The target is a UBC core domain-containing protein from green plants (Viridiplantae), with the sequence: MASSSSSQLRLMSDLKAIINEPTGGCSASPLSDDNIFVWSATIFGPDETPWEGGVFSLRLTFGNNYPEKPPRVRFTSEMFHPNVYHDGTLCMDIIQDAWSPCHNVSTILTSVQSLLTDPNPASPANPEAAQLYQHDIQAYNKRVRRCARRSIESS

The starting design was a 67-residue minibinder: SKENRRMFELFLAKLEDAFARSPRDPNALPDLAEELQRVADEARRKGQPEHERFVRVFLNVARSFAQ

Predicted structure:
């Protein structure tokens, strides 16, 4: 019953919401003008956190069953985070088992930003990051600050 | 800006309307795509690349619906 056209209309509505109500600390748009199903996004590291000053890039990939099914979300910037796999794939419940069609691009990005500062270490995608987060927060924060610095150095 | 927001809302409404009419009117989506092509061409002539890209997102979605 899901159709490519209904998904595209929903994605255009999501784009409308972003344009009308820009969210501080995040931005997103289709990666190119000829494929509404692939978006690029940016999340700025929250102030007063080790992520501060970082500029983190993401790729969101939607299927023709969006919003019934979540997009795939992957960081394209190098990340050191308990819930981000080495290849950048994000592990977060609202884009997995806890997905709801009420989410849109804006709420997904806000949730990702919150996850940066409040990781879930119980089922880690990155065991090293989770171990440091739980047992040596100073070392964890040092690695995160290095990650944030690297996010803006490649020019 | 307010003008970009208003134009986005206008084009989205046109897209939704053309899609809703398309089962009964085979020209609804092609006519919209032609209008959007003219708007994109005008933006290019005026040296407005951000506006042109904006319009081309709608144009390409309308073309996809017509397939």
């Amino acid at each position: 019953m899901a159709s490519s056209s209904s998904s595209q209309l929903r994605l255009m509505s999501d784009l409308k919401a972003i344009i009308n109500e820009p969210t501080g600390g995040c931005s997103a748009s289709p990666l190119s003008d000829d494929n509404i199903f692939v978006w690029s996004a940016t999340i700025f590291g929250p102030d007063e956190t080790p992520w501060e000053g970082g500029v983190f890039s993401l790729r969101l990939t939607f299927g023709n069953n969006y919003p019934e099914k979540p997009p795939r979300v992957r960081f394209t910037s190098e990340m050191f985070h308990p819930n981000v796999y080495h290849d950048g794939t994000l592990c977060m419940d609202i884009i997995q088992d806890a997905w709801s069609p009420c989410h849109n691009v804006s709420t997904i990005l806000t949730s990702v930003q919150s996850l940066l500062t409040d990781p879930n270490p119980a089922s880690p995608a990155n065991p090293e990051a989770a171990q440091l987060y739980q047992h040596d927060i100073q070392a964890y924060n040092k690695r995160v600050r290095r990650c944030a610095r690297r996010s803006i150095e490649s020019s | 800006s307010k003008e970009n927001r208003r134009m986005f809302e206008l084009f989205l409404a046109k897209l939704e309307d053309a899609f809703a009419r398309s089962p009964r009117d085979p020209n609804a989506l092609p006519d919209l795509a032609e209008e959007l092509q003219r708007v994109a061409d005008e933006a290019r002539r005026k040296g407005q690349p951000e506006h042109e890209r904006f319009v081309r997102v709608f144009l390409n979605v309308a073309r996809s619906f017509a397939q």

Every complex of target and binder described here was modeled, so the binding outcomes are predictions rather than measurements.

The first variant carried F65S, near the end of the binder's third helix, where Phe65 rested against Ser5, Gln8 and Leu9 of the target. Predicted binding was reduced. The serine formed a hydrogen bond to Gln8 but no longer covered Ser5 or Leu9, and that bond probably could not repay the loss of nonpolar contact. The starting design remained the reference, meaning the best design so far and the basis for the next variant.

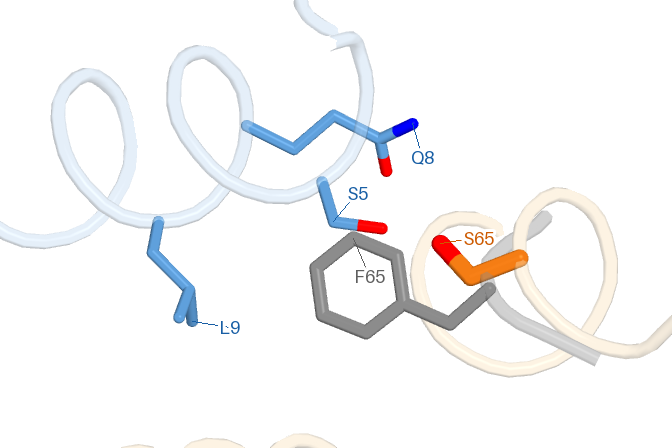
F65S beside target Ser5, Gln8 and Leu9, with the old side chain in gray, the new one in orange and target residues in blue. Throughout, dashed lines are the polar contacts of just the one model drawn; the text goes by what most predictions agree on, which may be fewer bonds.

Next came F8L/E16Q/F58L/V61L. In the binder's first helix, Phe8 lay across target Met12, Leu15, Lys16 and Ile19, while Glu16 grazed target Leu9. In the third helix, Phe58 leaned on Met12, and Val61 brushed target Gln8, Met12 and Ile36. Predicted affinity decreased sharply. Leu61 sat more snugly than the valine had, but Leu8 reached only Ile19, and Leu58 nearly lost Met12. Removing two aromatic rings from around that methionine may explain the drop, although the four substitutions cannot be separated.

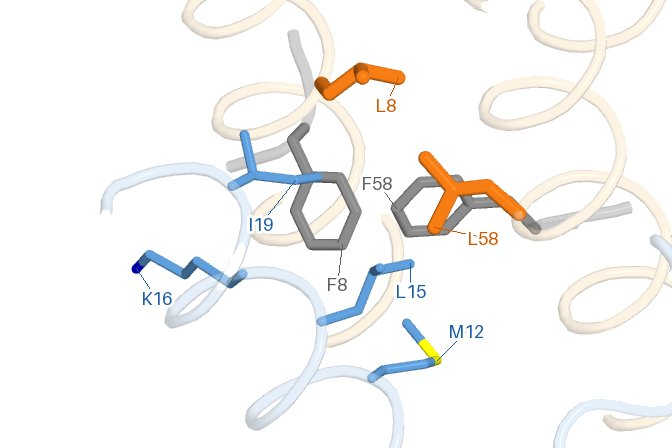
F8L and F58L, shown with target Met12, Leu15, Lys16 and Ile19.

F8Q changed only the binder ring that spanned target Met12, Leu15, Lys16 and Ile19. This substitution was predicted to be severely damaging, and the binder could no longer be placed reliably on the target. Those target side chains, including the hydrocarbon stem of the lysine, form a greasy patch that presumably has little to offer a polar amide.

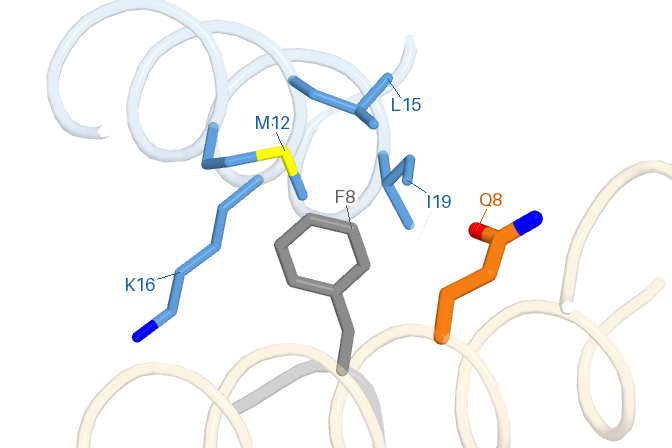
F8Q, shown with target Met12, Leu15, Lys16 and Ile19.

Farther along the first helix, F19H replaced a phenylalanine that touched target Ser5 and Leu9. Predicted binding was improved. Histidine kept both contacts and added a hydrogen bond to Ser5, while elsewhere binder Glu9 gained a salt bridge to target Lys16. A ring with polar atoms may suit a spot shared by a hydroxyl and a nonpolar side chain. This variant became the reference.

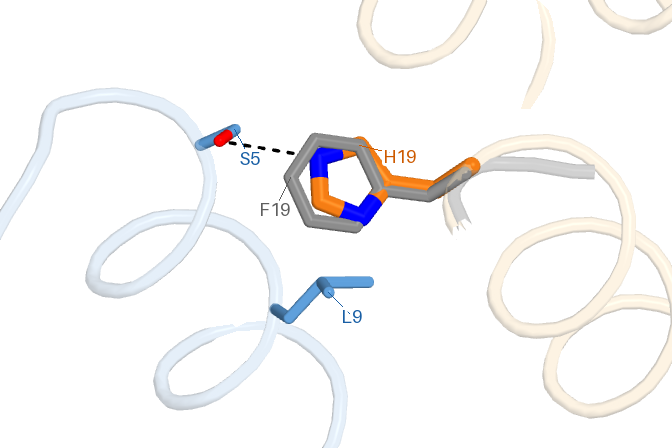
F19H next to Ser5 and Leu9 of the target.

E9L/L15F/R56G/F58W involved both contacting helices. Binder Glu9 had its salt bridge to target Lys16 and a hydrogen bond to Asn20, and binder Leu15 touched target Leu9. On the third helix, Arg56 paired with target Asp33, and Phe58 covered target Met12. Predicted binding was greatly reduced, and no dependable arrangement of the complex emerged. The loss of two salt bridges, crowding by larger rings and a helix-loosening glycine could each have contributed.

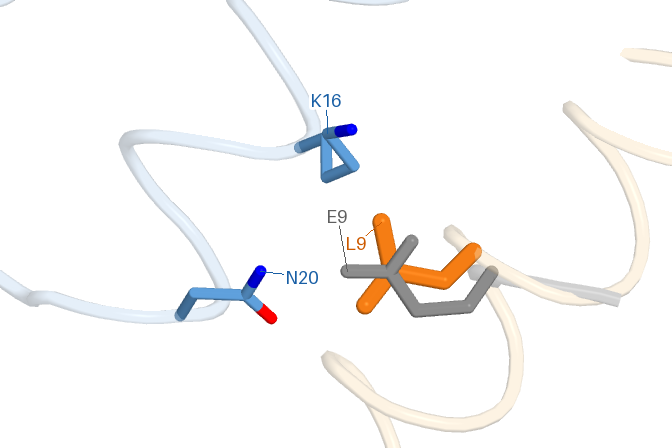
E9L near target Lys16 and Asn20, with the variant laid onto the earlier design's pose.

Another combination, E9N/R53H/F58M/F65L, again changed binder Glu9, beside target Lys16 and Asn20, and Phe58, over target Met12. It also replaced Arg53, which in this reference only skimmed target Asp33, and Phe65, which lay on target Ser5, Gln8 and Leu9. Predicted affinity increased, and all four substitutions were carried forward.

Asn9 kept the hydrogen bond to Asn20 without the salt bridge. His53 hydrogen-bonded to the backbone of target Pro30 and settled against Ser32 and Asp33. Met58 stayed on Met12, and Leu65 stayed on Ser5 and Leu9. Elsewhere, binder Leu12, Phe54 and Val57 gained contacts with target Met12, Leu15 and Pro30, respectively, while binder His19 let go of Ser5. A closer fit along the target's strand and loop, with nonpolar cover preserved on its helix, is a plausible reason, but no single substitution can take the credit.

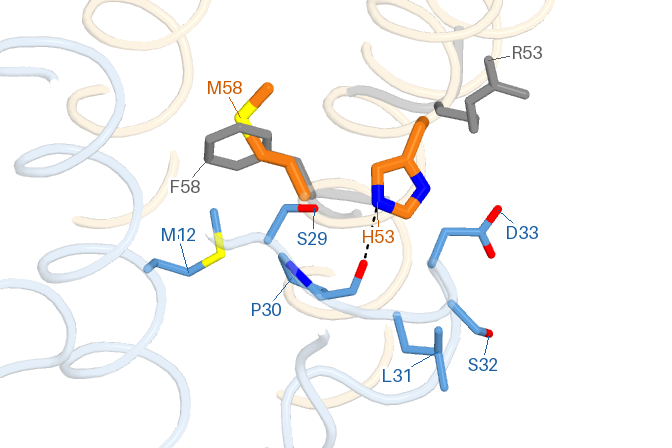
R53H and F58M with target Met12 and the stretch from Ser29 to Asp33.

F8E/H53R/F54I/N60K was built on this new reference. Binder Phe8 occupied its nonpolar patch, His53 engaged target Pro30, Ser32 and Asp33, and Phe54 touched target Leu15, Ile19 and Ser29. Binder Asn60 hydrogen-bonded to Asp33 and lay against Asp34. The combination was predicted to be damaging. Arg53 and Lys60 both found hydrogen bonds to the target backbone, but Glu8 and Ile54 made only glancing contacts. Placing a charge at the nonpolar patch was a likely cost, in keeping with F8Q.

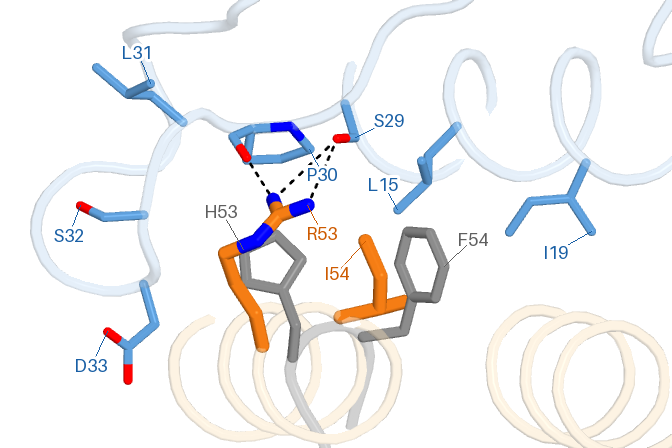
H53R and F54I with target Leu15, Ile19 and Ser29 through Asp33.

H53S acted alone on the binder histidine that bonded to the backbone of target Pro30 and rested on Ser32 and Asp33. Predicted affinity decreased. Serine retained just a faint contact with Asp33. Although it can form hydrogen bonds, it was probably too short to reach that backbone or to fill the space beside the loop.

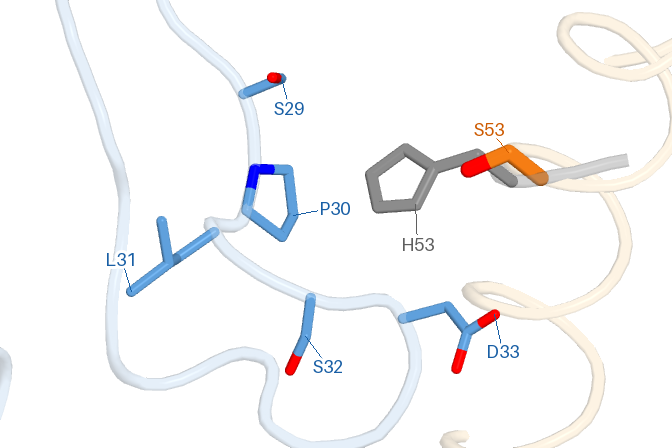
H53S alongside target Ser29, Pro30, Leu31, Ser32 and Asp33.

In F8R/N9T/R56K/V61L, the binder residues replaced were Phe8 on its patch, Asn9 bonded to target Asn20, Arg56 against target Asp33, and Val61 against target Met12 and Ile36. The result was reduced predicted binding. Thr9 and Lys56 preserved their predecessors' contacts, and Leu61 added one with target Gln8, whereas Arg8 held on to target Ile19 alone. Suspicion therefore falls on position 8, though the other substitutions may have played a part.

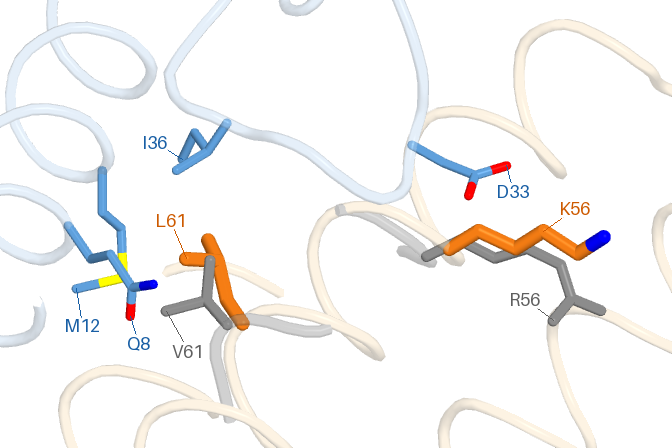
V61L and R56K among target Gln8, Met12, Asp33 and Ile36.

L65Q exchanged the binder leucine lying on target Ser5 and Leu9 for a polar residue of similar size. Predicted binding was reduced. Glutamine still touched Leu9 and made hydrogen bonds to target Ser5 and Gln8. As with the earlier serine, new hydrogen bonds did not make a better design, perhaps because they merely replaced bonds to water, while a nonpolar side chain gains from being buried.

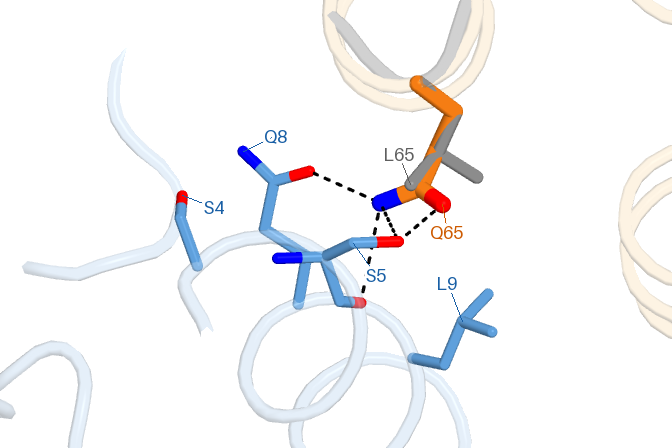
L65Q with Ser4, Ser5, Gln8 and Leu9 of the target.

H19Y replaced binder His19, whose only partner in this reference was target Leu9. The substitution was predicted to be tolerated, with no clear gain or loss. Tyrosine touched both Leu9 and target Ser5, and either ring with a polar group seemed adequate at this end of the interface. The reference kept its histidine.

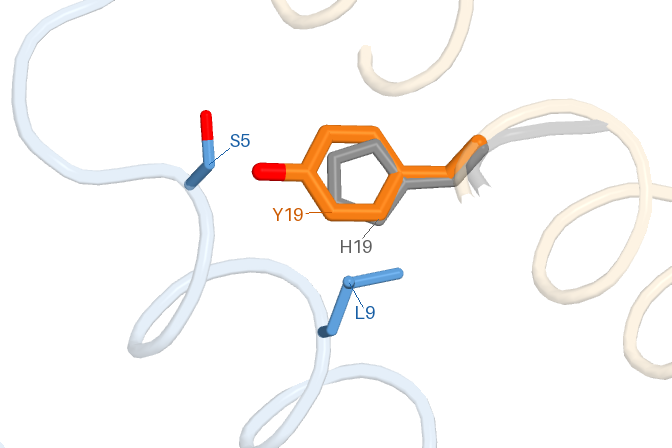
H19Y beside target Ser5 and Leu9.

L12K put a charged residue in the middle of the first helix, where Leu12 sat against target Met12 and Lys16. Predicted affinity decreased. The lysine kept both neighbors and added a hydrogen bond to target Ser13, while binder Val57 lost touch with Met12. A positive charge so close to Lys16 and to a nonpolar methionine may have cost more than the new bond returned.

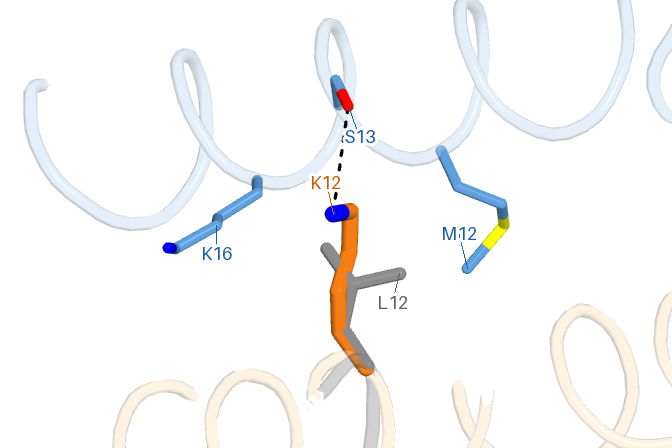
L12K facing target Met12, Ser13 and Lys16.

F8E/F54W/V61S/S64K changed binder Phe8, on the patch between target Met12 and Ile19, together with three residues of the third helix. Phe54 had touched target Leu15, Ile19 and Ser29, Val61 had met target Met12 and Ile36, and Ser64 had hydrogen-bonded to target Gln8. Predicted affinity fell steeply, and the model gave no trustworthy position for the binder. Two nonpolar contacts with Met12 had been handed to polar side chains, a likely liability, although the bulky tryptophan or the added lysine could also have interfered.

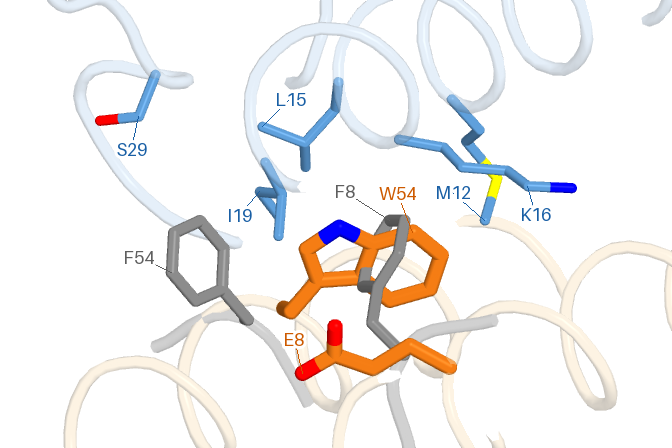
F54W and F8E with target Met12, Leu15, Lys16, Ile19 and Ser29.

With F54S, a small polar side chain took the place of the binder ring that contacted target Leu15, Ile19 and Ser29. This was predicted to be advantageous, and the variant became the reference. Ser54 scarcely reached Ile19. Meanwhile binder Asn9 gained contact with target Lys16, and binder Val57 traded target Met12 for Ile36. The contacts do not readily explain the gain, though removing the ring may have let the helices settle more comfortably.

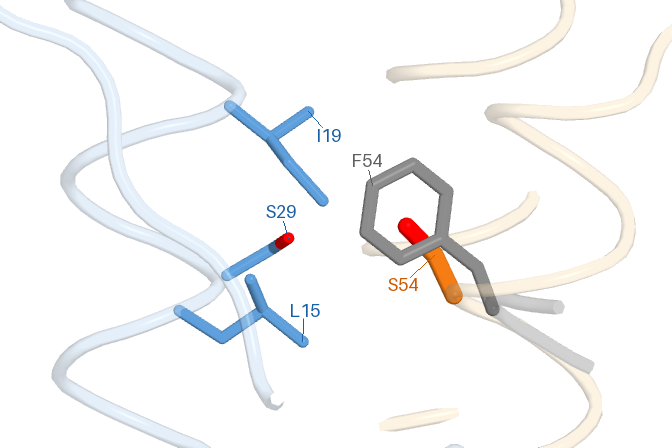
F54S near Leu15, Ile19 and Ser29 of the target.

N9E/L12V/L15T/V61Y followed. Along the first helix, Asn9 engaged target Lys16 and Asn20, Leu12 lay on target Met12 and Lys16, and the binder's Leu15 met the target's Leu9. On the third helix, Val61 fitted against target Met12 and Ile36. The set was predicted to be highly damaging, leaving the binder's placement uncertain. Glutamate had been accommodated at position 9 before, so likelier causes were the shortening of two leucines to residues less suited to a helix, or a tyrosine crowding the valine's space.

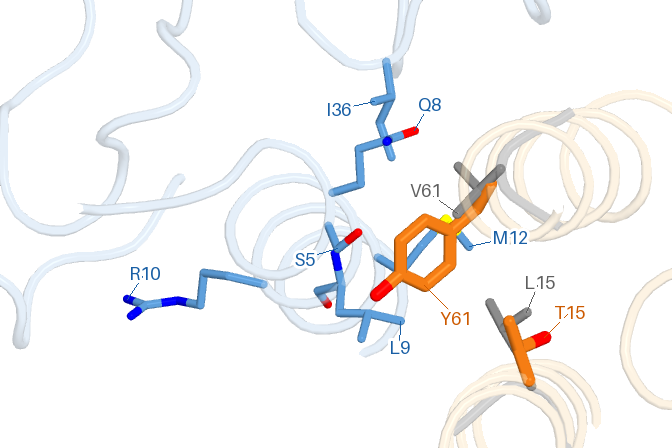
V61Y and L15T, laid onto the earlier design's pose, with target Ser5, Gln8, Leu9, Arg10, Met12 and Ile36.

S64A removed the hydroxyl through which binder Ser64 hydrogen-bonded to target Gln8. Predicted binding was essentially unchanged. Alanine made only marginal contact with Gln8, which suggests that the bond had contributed little. Serine stayed in the reference.

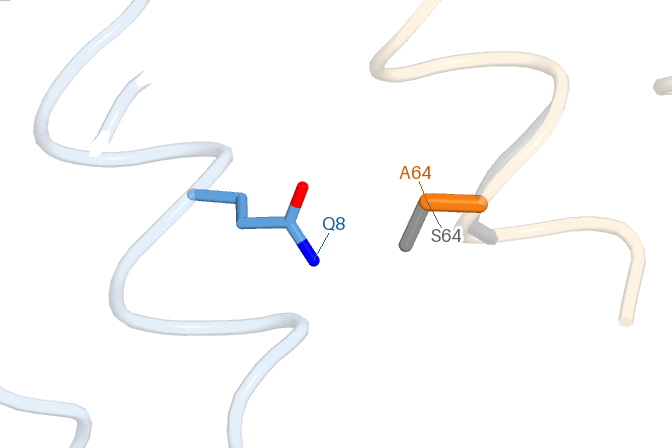
S64A opposite target Gln8.

F8W/R56S/N60D/L65R reached across the interface. Binder Phe8 covered its usual patch, Arg56 lay against target Asp33, Asn60 bonded to that aspartate and touched Asp34, and Leu65 covered target Ser5 and Leu9. A large decrease in predicted affinity followed, with no credible model from which to read new contacts. Chemically, Asp60 would face two acidic target residues, Arg65 would bring charge to a nonpolar contact, and Trp8 might be too large, but their separate effects are unknown.

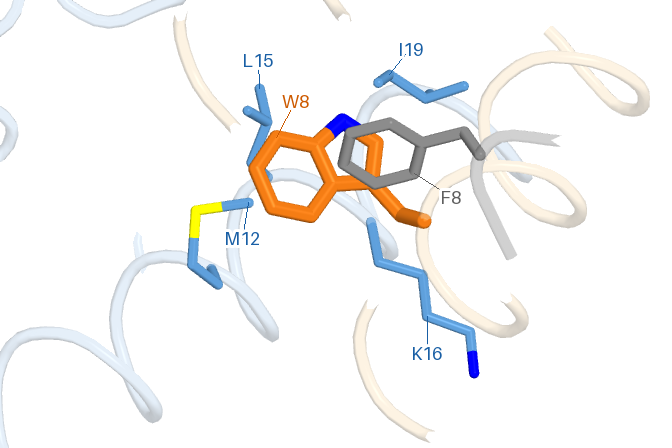
F8W, laid onto the earlier design's pose, with target Met12, Leu15, Lys16 and Ile19.

S64T added a methyl group to the binder serine that bonded to target Gln8. Predicted affinity stayed about level, and the reference was retained. Despite its hydroxyl, threonine lost the hydrogen bond and merely grazed Gln8. Together with the alanine result, this suggested that the position accepts small side chains with or without that bond.

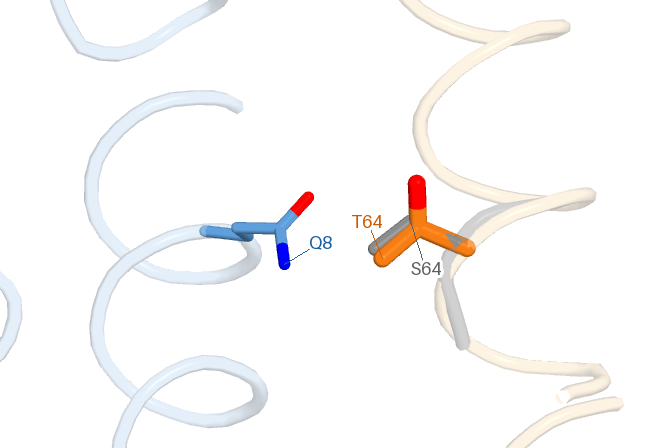
S64T beside Gln8 of the target.

F8I put a branched aliphatic side chain in place of the binder ring lying across target Met12, Leu15, Lys16 and Ile19. Predicted binding was strongly reduced. Isoleucine reached only Ile19, as leucine had, and binder Asn9, Leu15 and Val57 each lost a contact, although Val57 regained Met12. Nonpolar character alone was apparently insufficient, and the patch seems to need the reach and flat face of a phenyl ring.

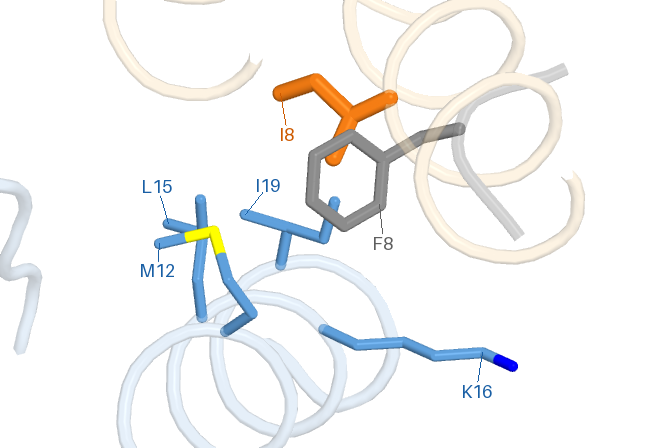
F8I against target Met12, Leu15, Lys16 and Ile19.

The best design overall carried E9N/F19H/R53H/F54S/F58M/F65L. Its predicted binding was greatly improved over the start, and its interface was modeled with confidence.

Its sequence was: SKENRRMFNLFLAKLEDAHARSPRDPNALPDLAEELQRVADEARRKGQPEHEHSVRVMLNVARSLAQ

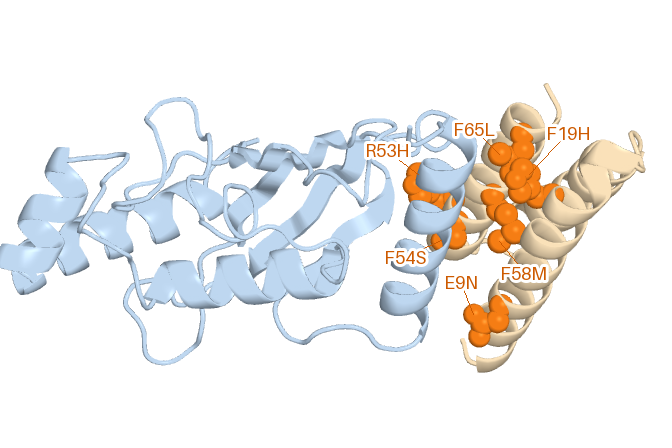
The whole final complex, with the target in pale blue, the binder in pale orange and the side chains that differ from the start as orange spheres.

Taken together, the predictions favored a binder that covers the nonpolar face of the target helix, from Leu9 through Met12 and Leu15 to Ile19. Binder Phe8 was the clearest requirement, since every variant that replaced it fared worse. Leucine was preferred to lysine at binder position 12, and nonpolar side chains to polar ones at 65. Binder Leu15, Val57, Met58 and Val61 completed the nonpolar surface, although none was varied alone.

Around that core, the models favored polar binder residues able to reach their partners. At position 53, histidine met the backbone of target Pro30 where serine fell short, and at 19, histidine or tyrosine served about equally. The best design also set Asn9 against target Asn20, and Arg56 and Asn60 against the acidic loop at target Asp33, though the evidence for these came only from combinations. Small residues sufficed elsewhere, with serine preferred to phenylalanine at 54, and serine, alanine or threonine accepted at 64. The predictions argued against placing charge on the nonpolar face, replacing the ring at position 8, or giving up a nonpolar side chain in the core for the sake of an extra hydrogen bond.